# A Helical Minibinder at the Phenylalanine Loop of Poxvirus Glutaredoxin 2

A loop phenylalanine is the most distinctive residue of this site on glutaredoxin 2 from Crocodylidpoxvirus, and a 92-residue minibinder is modelled around it. Every structure and every change in binding described here comes from computation, not measurement.

Target sequence: MVKLILVGKSYCAMCRFAHALLNQPAITDKYELLCVNSFSLFSKENCLDLIGADRAYGVLTNLNNDPRYKSGVMLFKEEGDGSVKLVDLTKQLTLAATYGTDSVSIPELVAAIDSA

Starting binder: GFLEDYELSEEAKKLKDKVLKEYKKINKKDLSVKEKIKAYLKLAKKKFSEKLSDEEKGFIIIVIALSFIKNIPKEKSKELFKEMLKIVNEEN

That residue, target Phe42, lies between binder helices 3 and 4. To one side, target Phe39 meets helix 3 and the binder's N-terminal loop. To the other, a target helix presents Asp54, Tyr57 and Leu60. Each candidate mutates the binder and is compared with the current lead, initially the starting design.

## The N-terminal loop and helix 3

For Glu4Asp with Ile62Thr, predicted binding to the target is much lower. In helix 3, Ile62 rests against target Phe39, Phe42 and Leu60, whereas the smaller, polar threonine only grazes Ser38 and Phe42. In the loop, Asp4 gains a backbone hydrogen bond to target Ser10, while binder Glu55 loses its bond to that residue's backbone. The pairing leaves the cause unresolved.

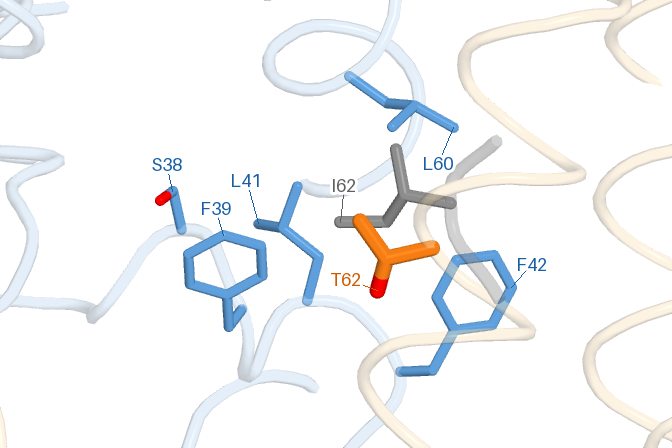
Ile62Thr near target Phe39, Phe42 and Leu60, with the old side chain gray, the new one orange and target residues blue. Each close-up shows one of several predicted models, with close polar atoms joined by dashes; a bond that most other predictions lack is treated as absent in the text.

If the binder undergoes Asp5Ser and Leu66Arg, its complex with the target is predicted to form less readily. Ser5 gains a hydrogen bond to target Tyr11, and Arg66 trades the leucine's hydrophobic contact with target Leu60 for a hydrogen bond to Asn64. The binder settles differently, taking its Phe2 away from target Phe39 and Leu63. The new polar bonds apparently fail to repay the lost packing.

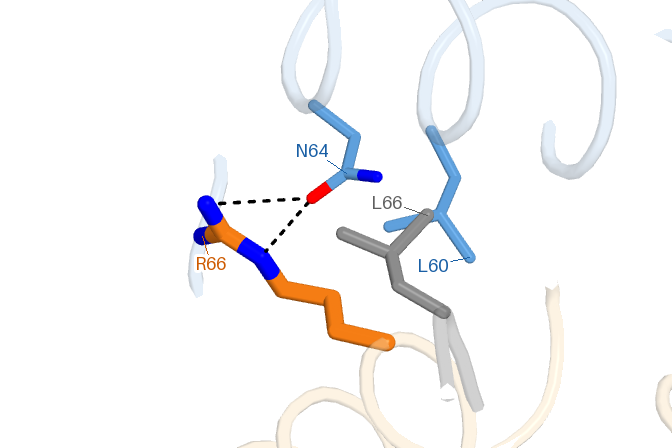
Leu66Arg beside target Leu60 and Asn64.

With Phe2Leu and Leu66Phe, the binder is expected to bind less tightly. Leu2 retains target Ser38, Phe39 and Leu63 but does not reach Gly72 and Met74 as the ring does, and binder Tyr6 loses Phe39. Phe66 keeps target Leu60 and adds Asn64, so the more visible damage is in the loop.

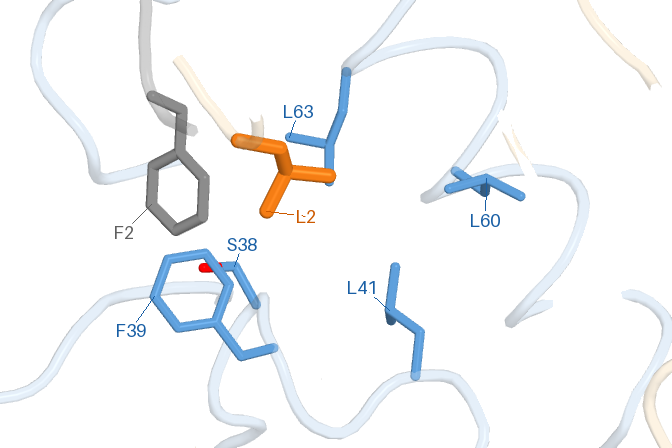
Phe2Leu near target Ser38, Phe39 and Leu63, with the old binder overlaid on the new pose.

After Phe2Asn and Glu55Ser, the binder is predicted to bind far more loosely. Asn2 makes no lasting contact with the target. In helix 3, Ser55 still touches target Phe39 but lacks the glutamate's hydrogen bonds to Ser10, perhaps for want of reach. The binder moves, and its Ile61 and Ala65 leave target Phe42.

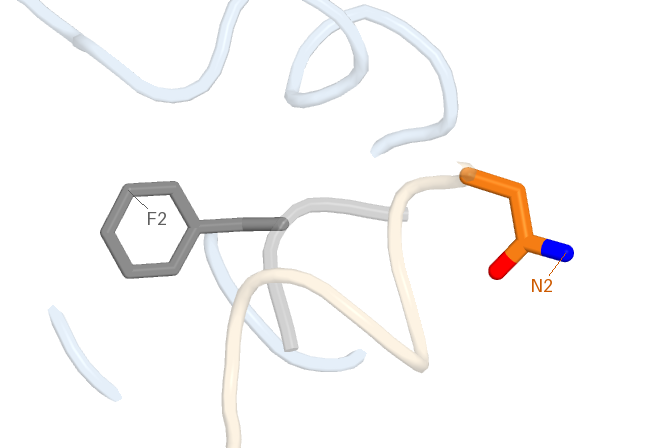
Phe2Asn, with the old binder overlaid on the new pose and no target residue near enough to draw.

The expectation is that Phe2Ala with Ile61Ala greatly weakens binding. Ala61, in helix 3, still meets target Phe42, but Ala2 holds none of the ring's contacts, and the binder's position changes. Both mutations remove nonpolar surface, which may leave too little to seat it. The starting design remains the current lead.

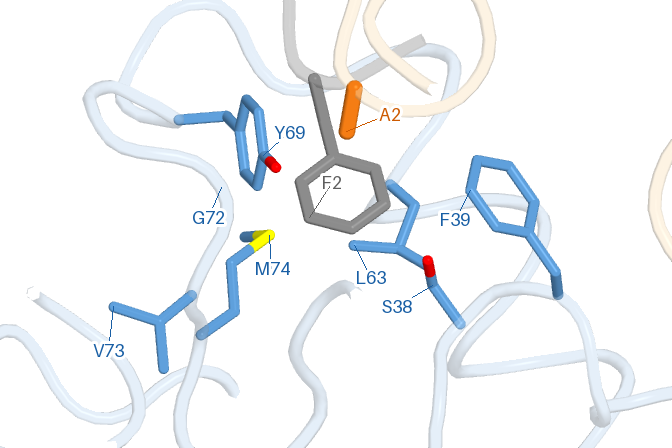
Phe2Ala near target Phe39, Leu63, Gly72 and Met74.

## Around target Tyr57 and the flanking loops

All told, the Ile69Val and Ser77Gly variant is predicted to bind the target no differently, and it is not adopted. In helix 3, Val69 settles against target Tyr57, which the isoleucine only brushes. In helix 4, Gly77 gives up the serine's hydrogen bond to that tyrosine, and binder Lys78 loses its salt bridge to target Asp54. Either these bonds matter little or the new contact offsets them.

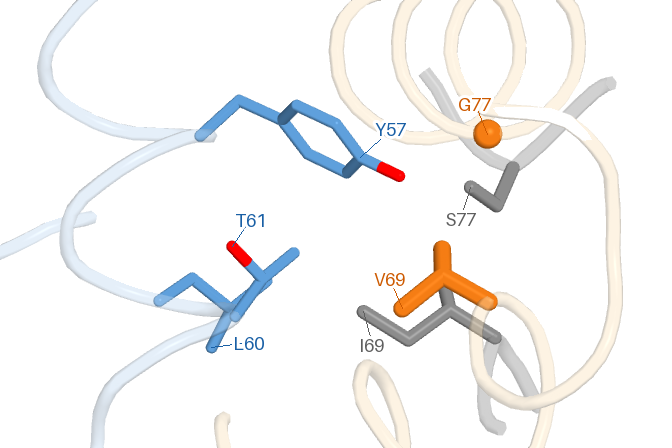
Ile69Val and Ser77Gly beside target Tyr57, Leu60 and Thr61.

For Ser77Ile with Phe81Met, modelled binding is much lower. The complex cannot be placed reliably, so the new contacts are unknown. In the current lead, Ser77 hydrogen-bonds to target Tyr57, and Phe81, also in helix 4, spans target Phe42, Ala56, Tyr57 and Leu60. A branched side chain might crowd the tyrosine, and a flexible methionine might replace the ring poorly.

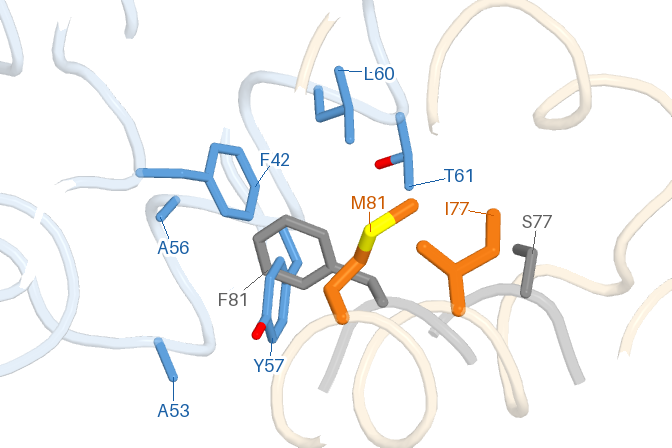
Ser77Ile and Phe81Met near target Phe42, Ala56, Tyr57 and Leu60.

If the binder undergoes Phe2Tyr and Lys74Glu, its complex is predicted to form about as readily, leaving the current lead in place. Tyr2 keeps much of the ring's packing, though not target Phe39, and adds hydrogen bonds to target Ser38 and the backbones of Tyr69 and Gly72. In helix 4, Glu74 leans more fully on target Tyr57 than the lysine does, but binder Lys78 loses its salt bridge. An aromatic replacement at position 2 seems tolerated.

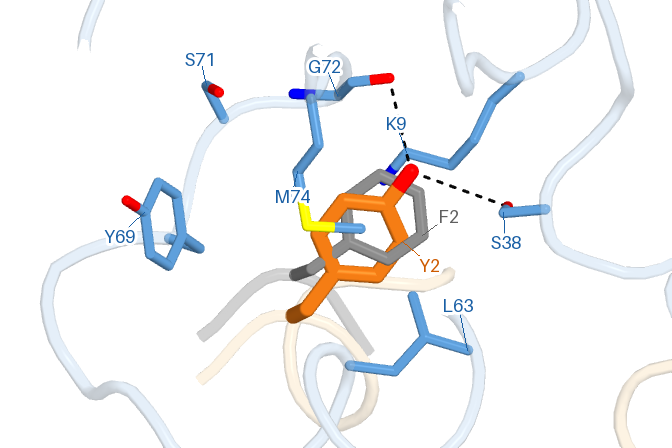
Phe2Tyr among target Ser38, Leu63, Tyr69 and Gly72.

With Ile62Thr and Ile69Met, the binder is expected to bind more tightly, and this candidate becomes the current lead. Met69 lies against target Tyr57 and Leu60, both of which the isoleucine merely skims, plausibly because a long, unbranched side chain can follow that surface. Thr62 again makes only faint contact, while binder Phe2 and Leu66 gain target Asn64. Since Ile62Thr also appears in the first candidate, which is predicted to be much weaker, its effect may depend on its partner; neither mutation is tested alone.

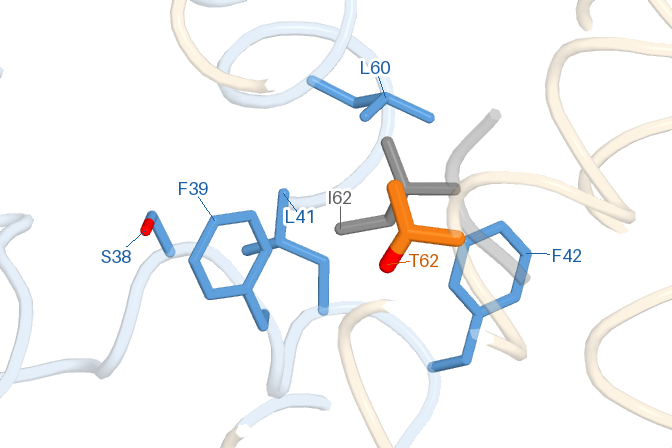
Ile62Thr near target Phe39, Phe42 and Leu60.

After Met69Arg and Val88Ile, the modelled binder holds the target far more loosely. No dependable arrangement of the complex emerges, so any explanation is tentative. Arginine brings a charge to where methionine covers target Tyr57 and Leu60, and isoleucine adds bulk in helix 4 where valine already meets target Phe42.

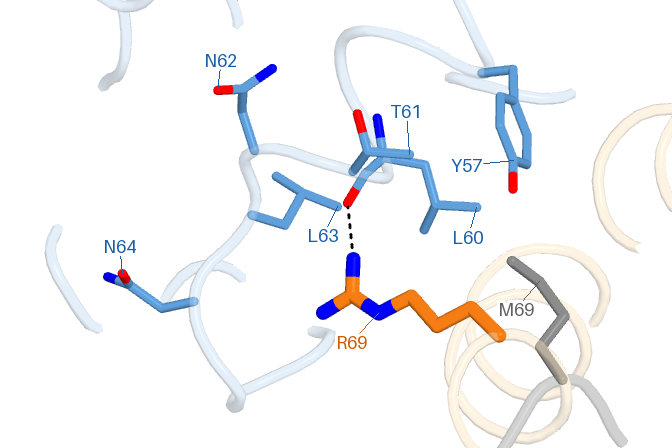
Met69Arg near target Tyr57, Leu60 and Asn64.

The prediction is that Glu55Leu with Lys78Gln sharply weakens binding. In the current lead, Glu55 hydrogen-bonds to target Ser10 and Asn37, which a leucine side chain cannot do. The binder relocates, leaving Leu55 loosely near target Ser40, Ser43 and Asn46. Gln78 keeps target Tyr57 but reduces the salt bridge with Asp54 to a hydrogen bond. As with Glu55Ser, losing the carboxylate may unseat this edge.

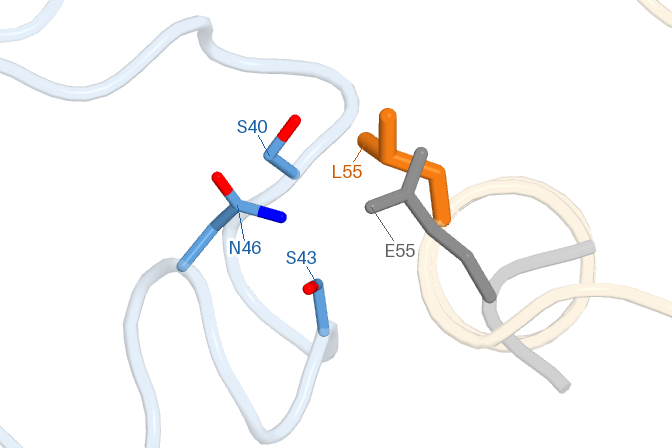
Glu55Leu near target Ser40, Ser43 and Asn46, with the old binder overlaid on the new pose.

## Helix 4 and target Phe42

All told, the Ile37Ala and Leu85Thr variant is predicted to bind the target more strongly, and it becomes the current lead, retaining Thr62 and Met69. Position 37, in helix 2, has no lasting target contact in either form. Thr85 keeps the leucine's contacts with target Phe42 and Leu48 but gives up Ala53, which binder Phe81 now reaches; binder Asn89 also gains target Ser43. The shorter side chain may let helix 4 sit closer, although an indirect effect of Ala37 is possible.

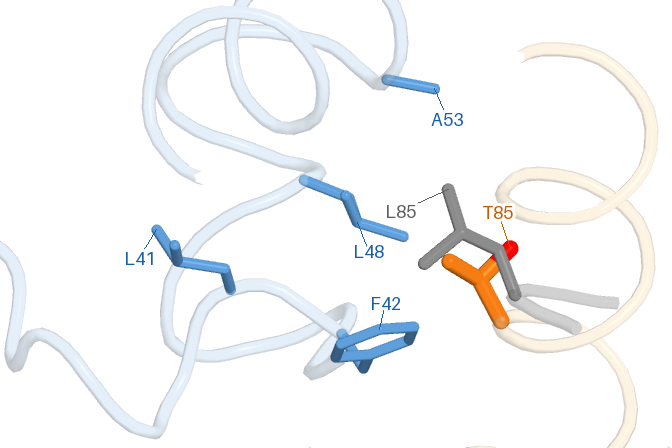
Leu85Thr beside target Phe42, Leu48 and Ala53.

For Lys78Arg with Phe81His, predicted binding is lower. Arg78 preserves the salt bridge to target Asp54 and the contact with Tyr57. His81 keeps target Phe42 and Tyr57 but loses Ala53, Ala56 and Leu60, and binder Thr85 slips off Phe42. The smaller, more polar ring probably fills this hydrophobic patch less well.

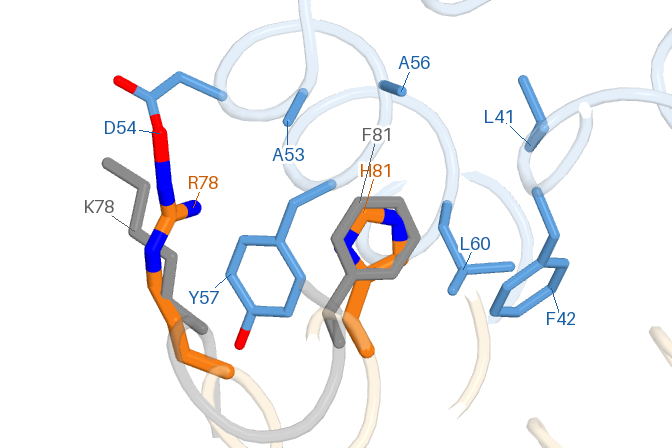
Lys78Arg and Phe81His near target Phe42, Asp54, Tyr57 and Leu60.

If the binder undergoes Leu66Tyr and Phe81Trp, its complex is expected to form much less readily. Tyr66 keeps the leucine's partners, target Leu60 and Asn64. Trp81 retains most of the phenylalanine's, adding target Leu41 and a hydrogen bond to the Ala53 backbone. Yet the binder is displaced, its Tyr6 leaving target Phe39 and its Glu55 losing the Ser10 backbone bond. The larger side chains may fit locally at the expense of the rest.

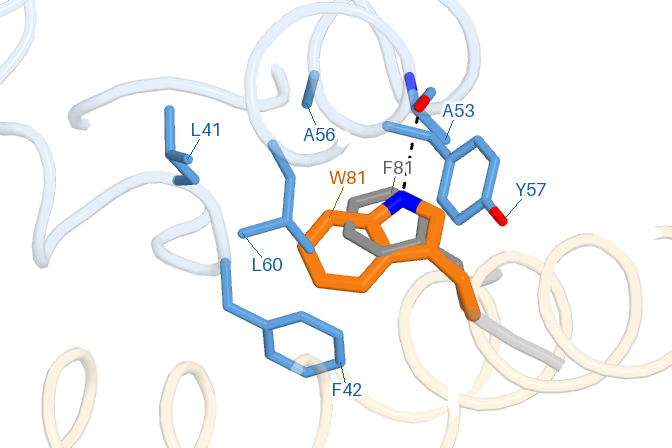
Phe81Trp among target Leu41, Phe42, Ala53, Tyr57 and Leu60.

## The N-terminal loop and the two interface helices

With Phe2Lys and Lys51Tyr, the binder is expected to bind less tightly. In the current lead, Phe2 nestles against target Phe39, Leu63, Asn64 and Tyr69, whereas lysine finds no stable partner. Loop position 51 forms no lasting target contact before or after, so the lost ring is the likelier cause.

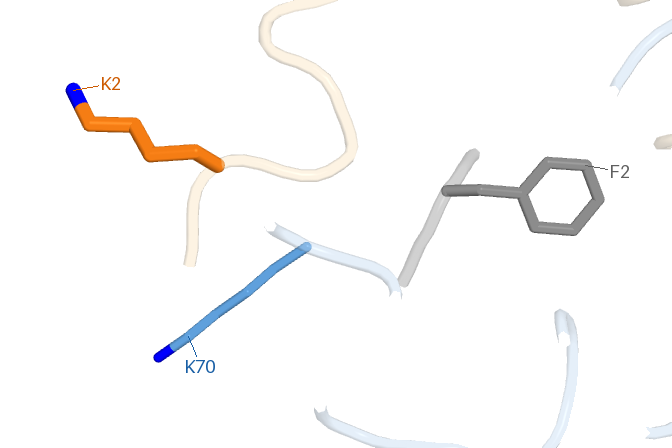
Phe2Lys near target Lys70, with the old binder overlaid on the new pose.

After Phe2Gln and Leu66Ala, the binder is predicted to bind more loosely. Gln2 keeps target Leu63 and hydrogen-bonds to the Gly72 backbone, but abandons Phe39, Asn64 and Tyr69. Ala66 loses the leucine's hold on target Leu60 and Asn64. Once more, a polar bond appears to be poor compensation for nonpolar packing.

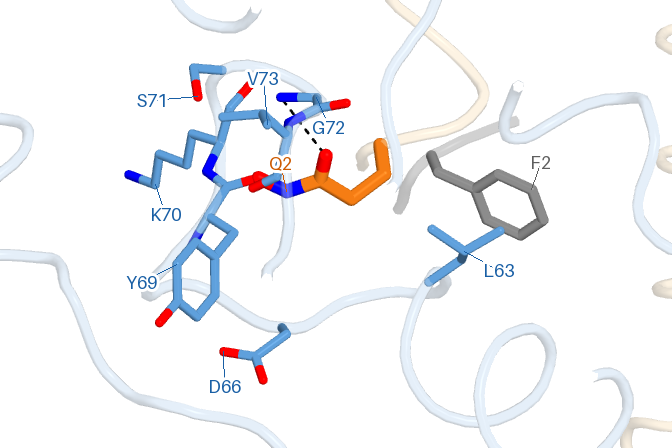
Phe2Gln near target Leu63, Tyr69 and Gly72.

The expectation is that Phe59Leu with Lys78Arg greatly weakens binding. In helix 3, Leu59 still meets target Phe39, and Arg78 still engages target Asp54 and Tyr57, so the contacts do not explain the loss. Lys78Arg is now common to two candidates predicted to be weaker and cannot be assumed harmless.

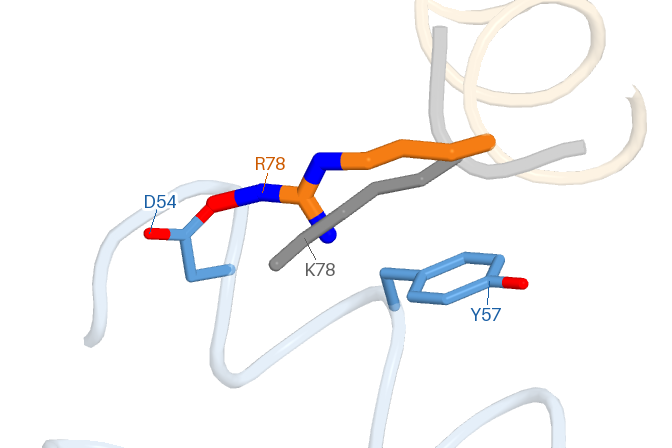
Lys78Arg beside target Asp54 and Tyr57.

All told, the Phe81Met and Asn89Thr variant is predicted to bind the target far more weakly. Met81 retains target Phe42 and Tyr57 but loses Ala53, Ala56 and Leu60. In helix 4, Asn89 hydrogen-bonds to the backbone of target Phe42 and Lys44; threonine, shorter and without an amide, makes neither bond. The binder reorients, and its Phe2 leaves target Phe39 and Leu63.

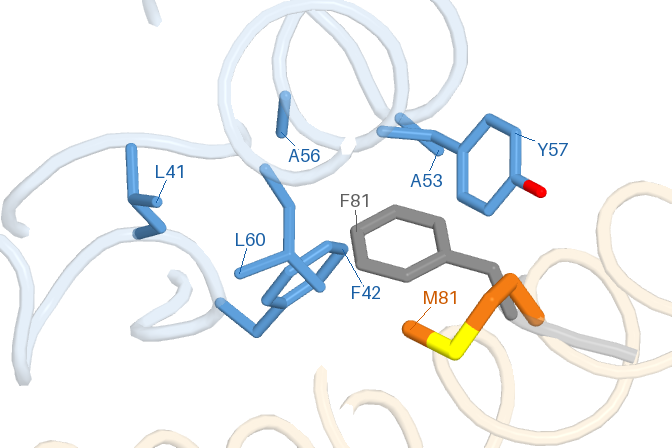
Phe81Met near target Phe42, Ala53, Ala56, Tyr57 and Leu60.

For Gly58Arg with Lys74Pro, modelled binding is much lower. Position 58, in helix 3, stays in slight contact with target Phe39, as position 74 does with target Tyr57. The binder nonetheless shifts, its Phe2 losing target Leu63 and Asn64 and its Glu55 losing Asn37. Arginine may need room that glycine leaves free, or proline may disturb helix 4.

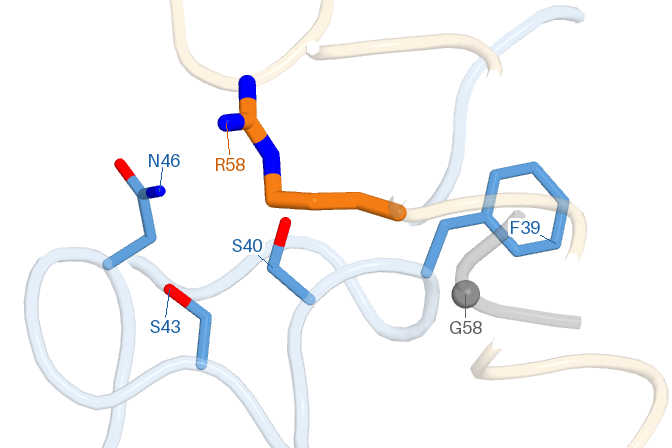
Gly58Arg near target Phe39, Ser40, Ser43 and Asn46.

## The interface as a whole

The best design carries Ile37Ala, Ile62Thr, Ile69Met and Leu85Thr. Its interface is modelled with confidence, and it is predicted to bind far better than the starting design.

Final binder: GFLEDYELSEEAKKLKDKVLKEYKKINKKDLSVKEKAKAYLKLAKKKFSEKLSDEEKGFIITVIALSFMKNIPKEKSKELFKEMTKIVNEEN

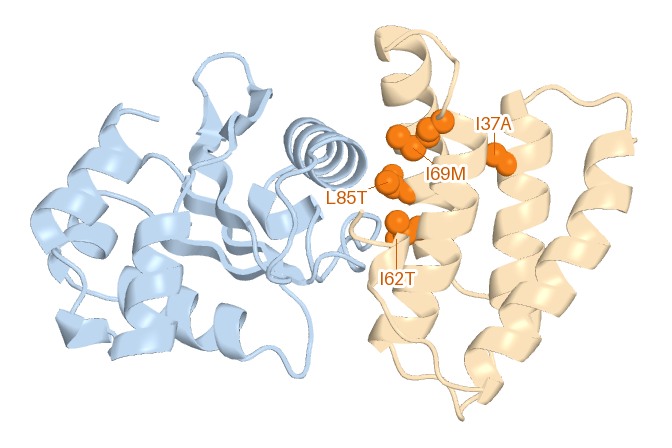
The final complex, with the target pale blue, the binder pale orange and side chains that differ from the start as orange spheres.

Because the mutations come in pairs, preferences at single positions remain inferences. The predictions favor a closely fitted, mostly nonpolar surround for target Phe42, built from binder Ile61, Ala65, Phe81, Met84, Thr85 and Val88. Position 81 fares best as phenylalanine, which also spans the target helix; candidates with histidine, methionine or tryptophan there are all predicted to be weaker. Target Tyr57 and Leu60 appear to suit methionine at binder position 69, with leucine at 66 and a small residue at 77. The patch around target Phe39 and Leu63 favors an aromatic ring at binder position 2, with Tyr6 and Phe59 alongside.

At the edges, the predictions favor retaining binder Glu55 for target Ser10 and Asn37, Asn89 for the backbone of target Phe42 and Lys44, and lysines at 78 and 82 for target Asp54, although the Lys78 salt bridge can lapse without a net predicted cost. They argue against nonaromatic residues at position 2, arginine beside target Leu60, extra bulk in the center, and hydrogen bonds gained at the expense of hydrophobic fit.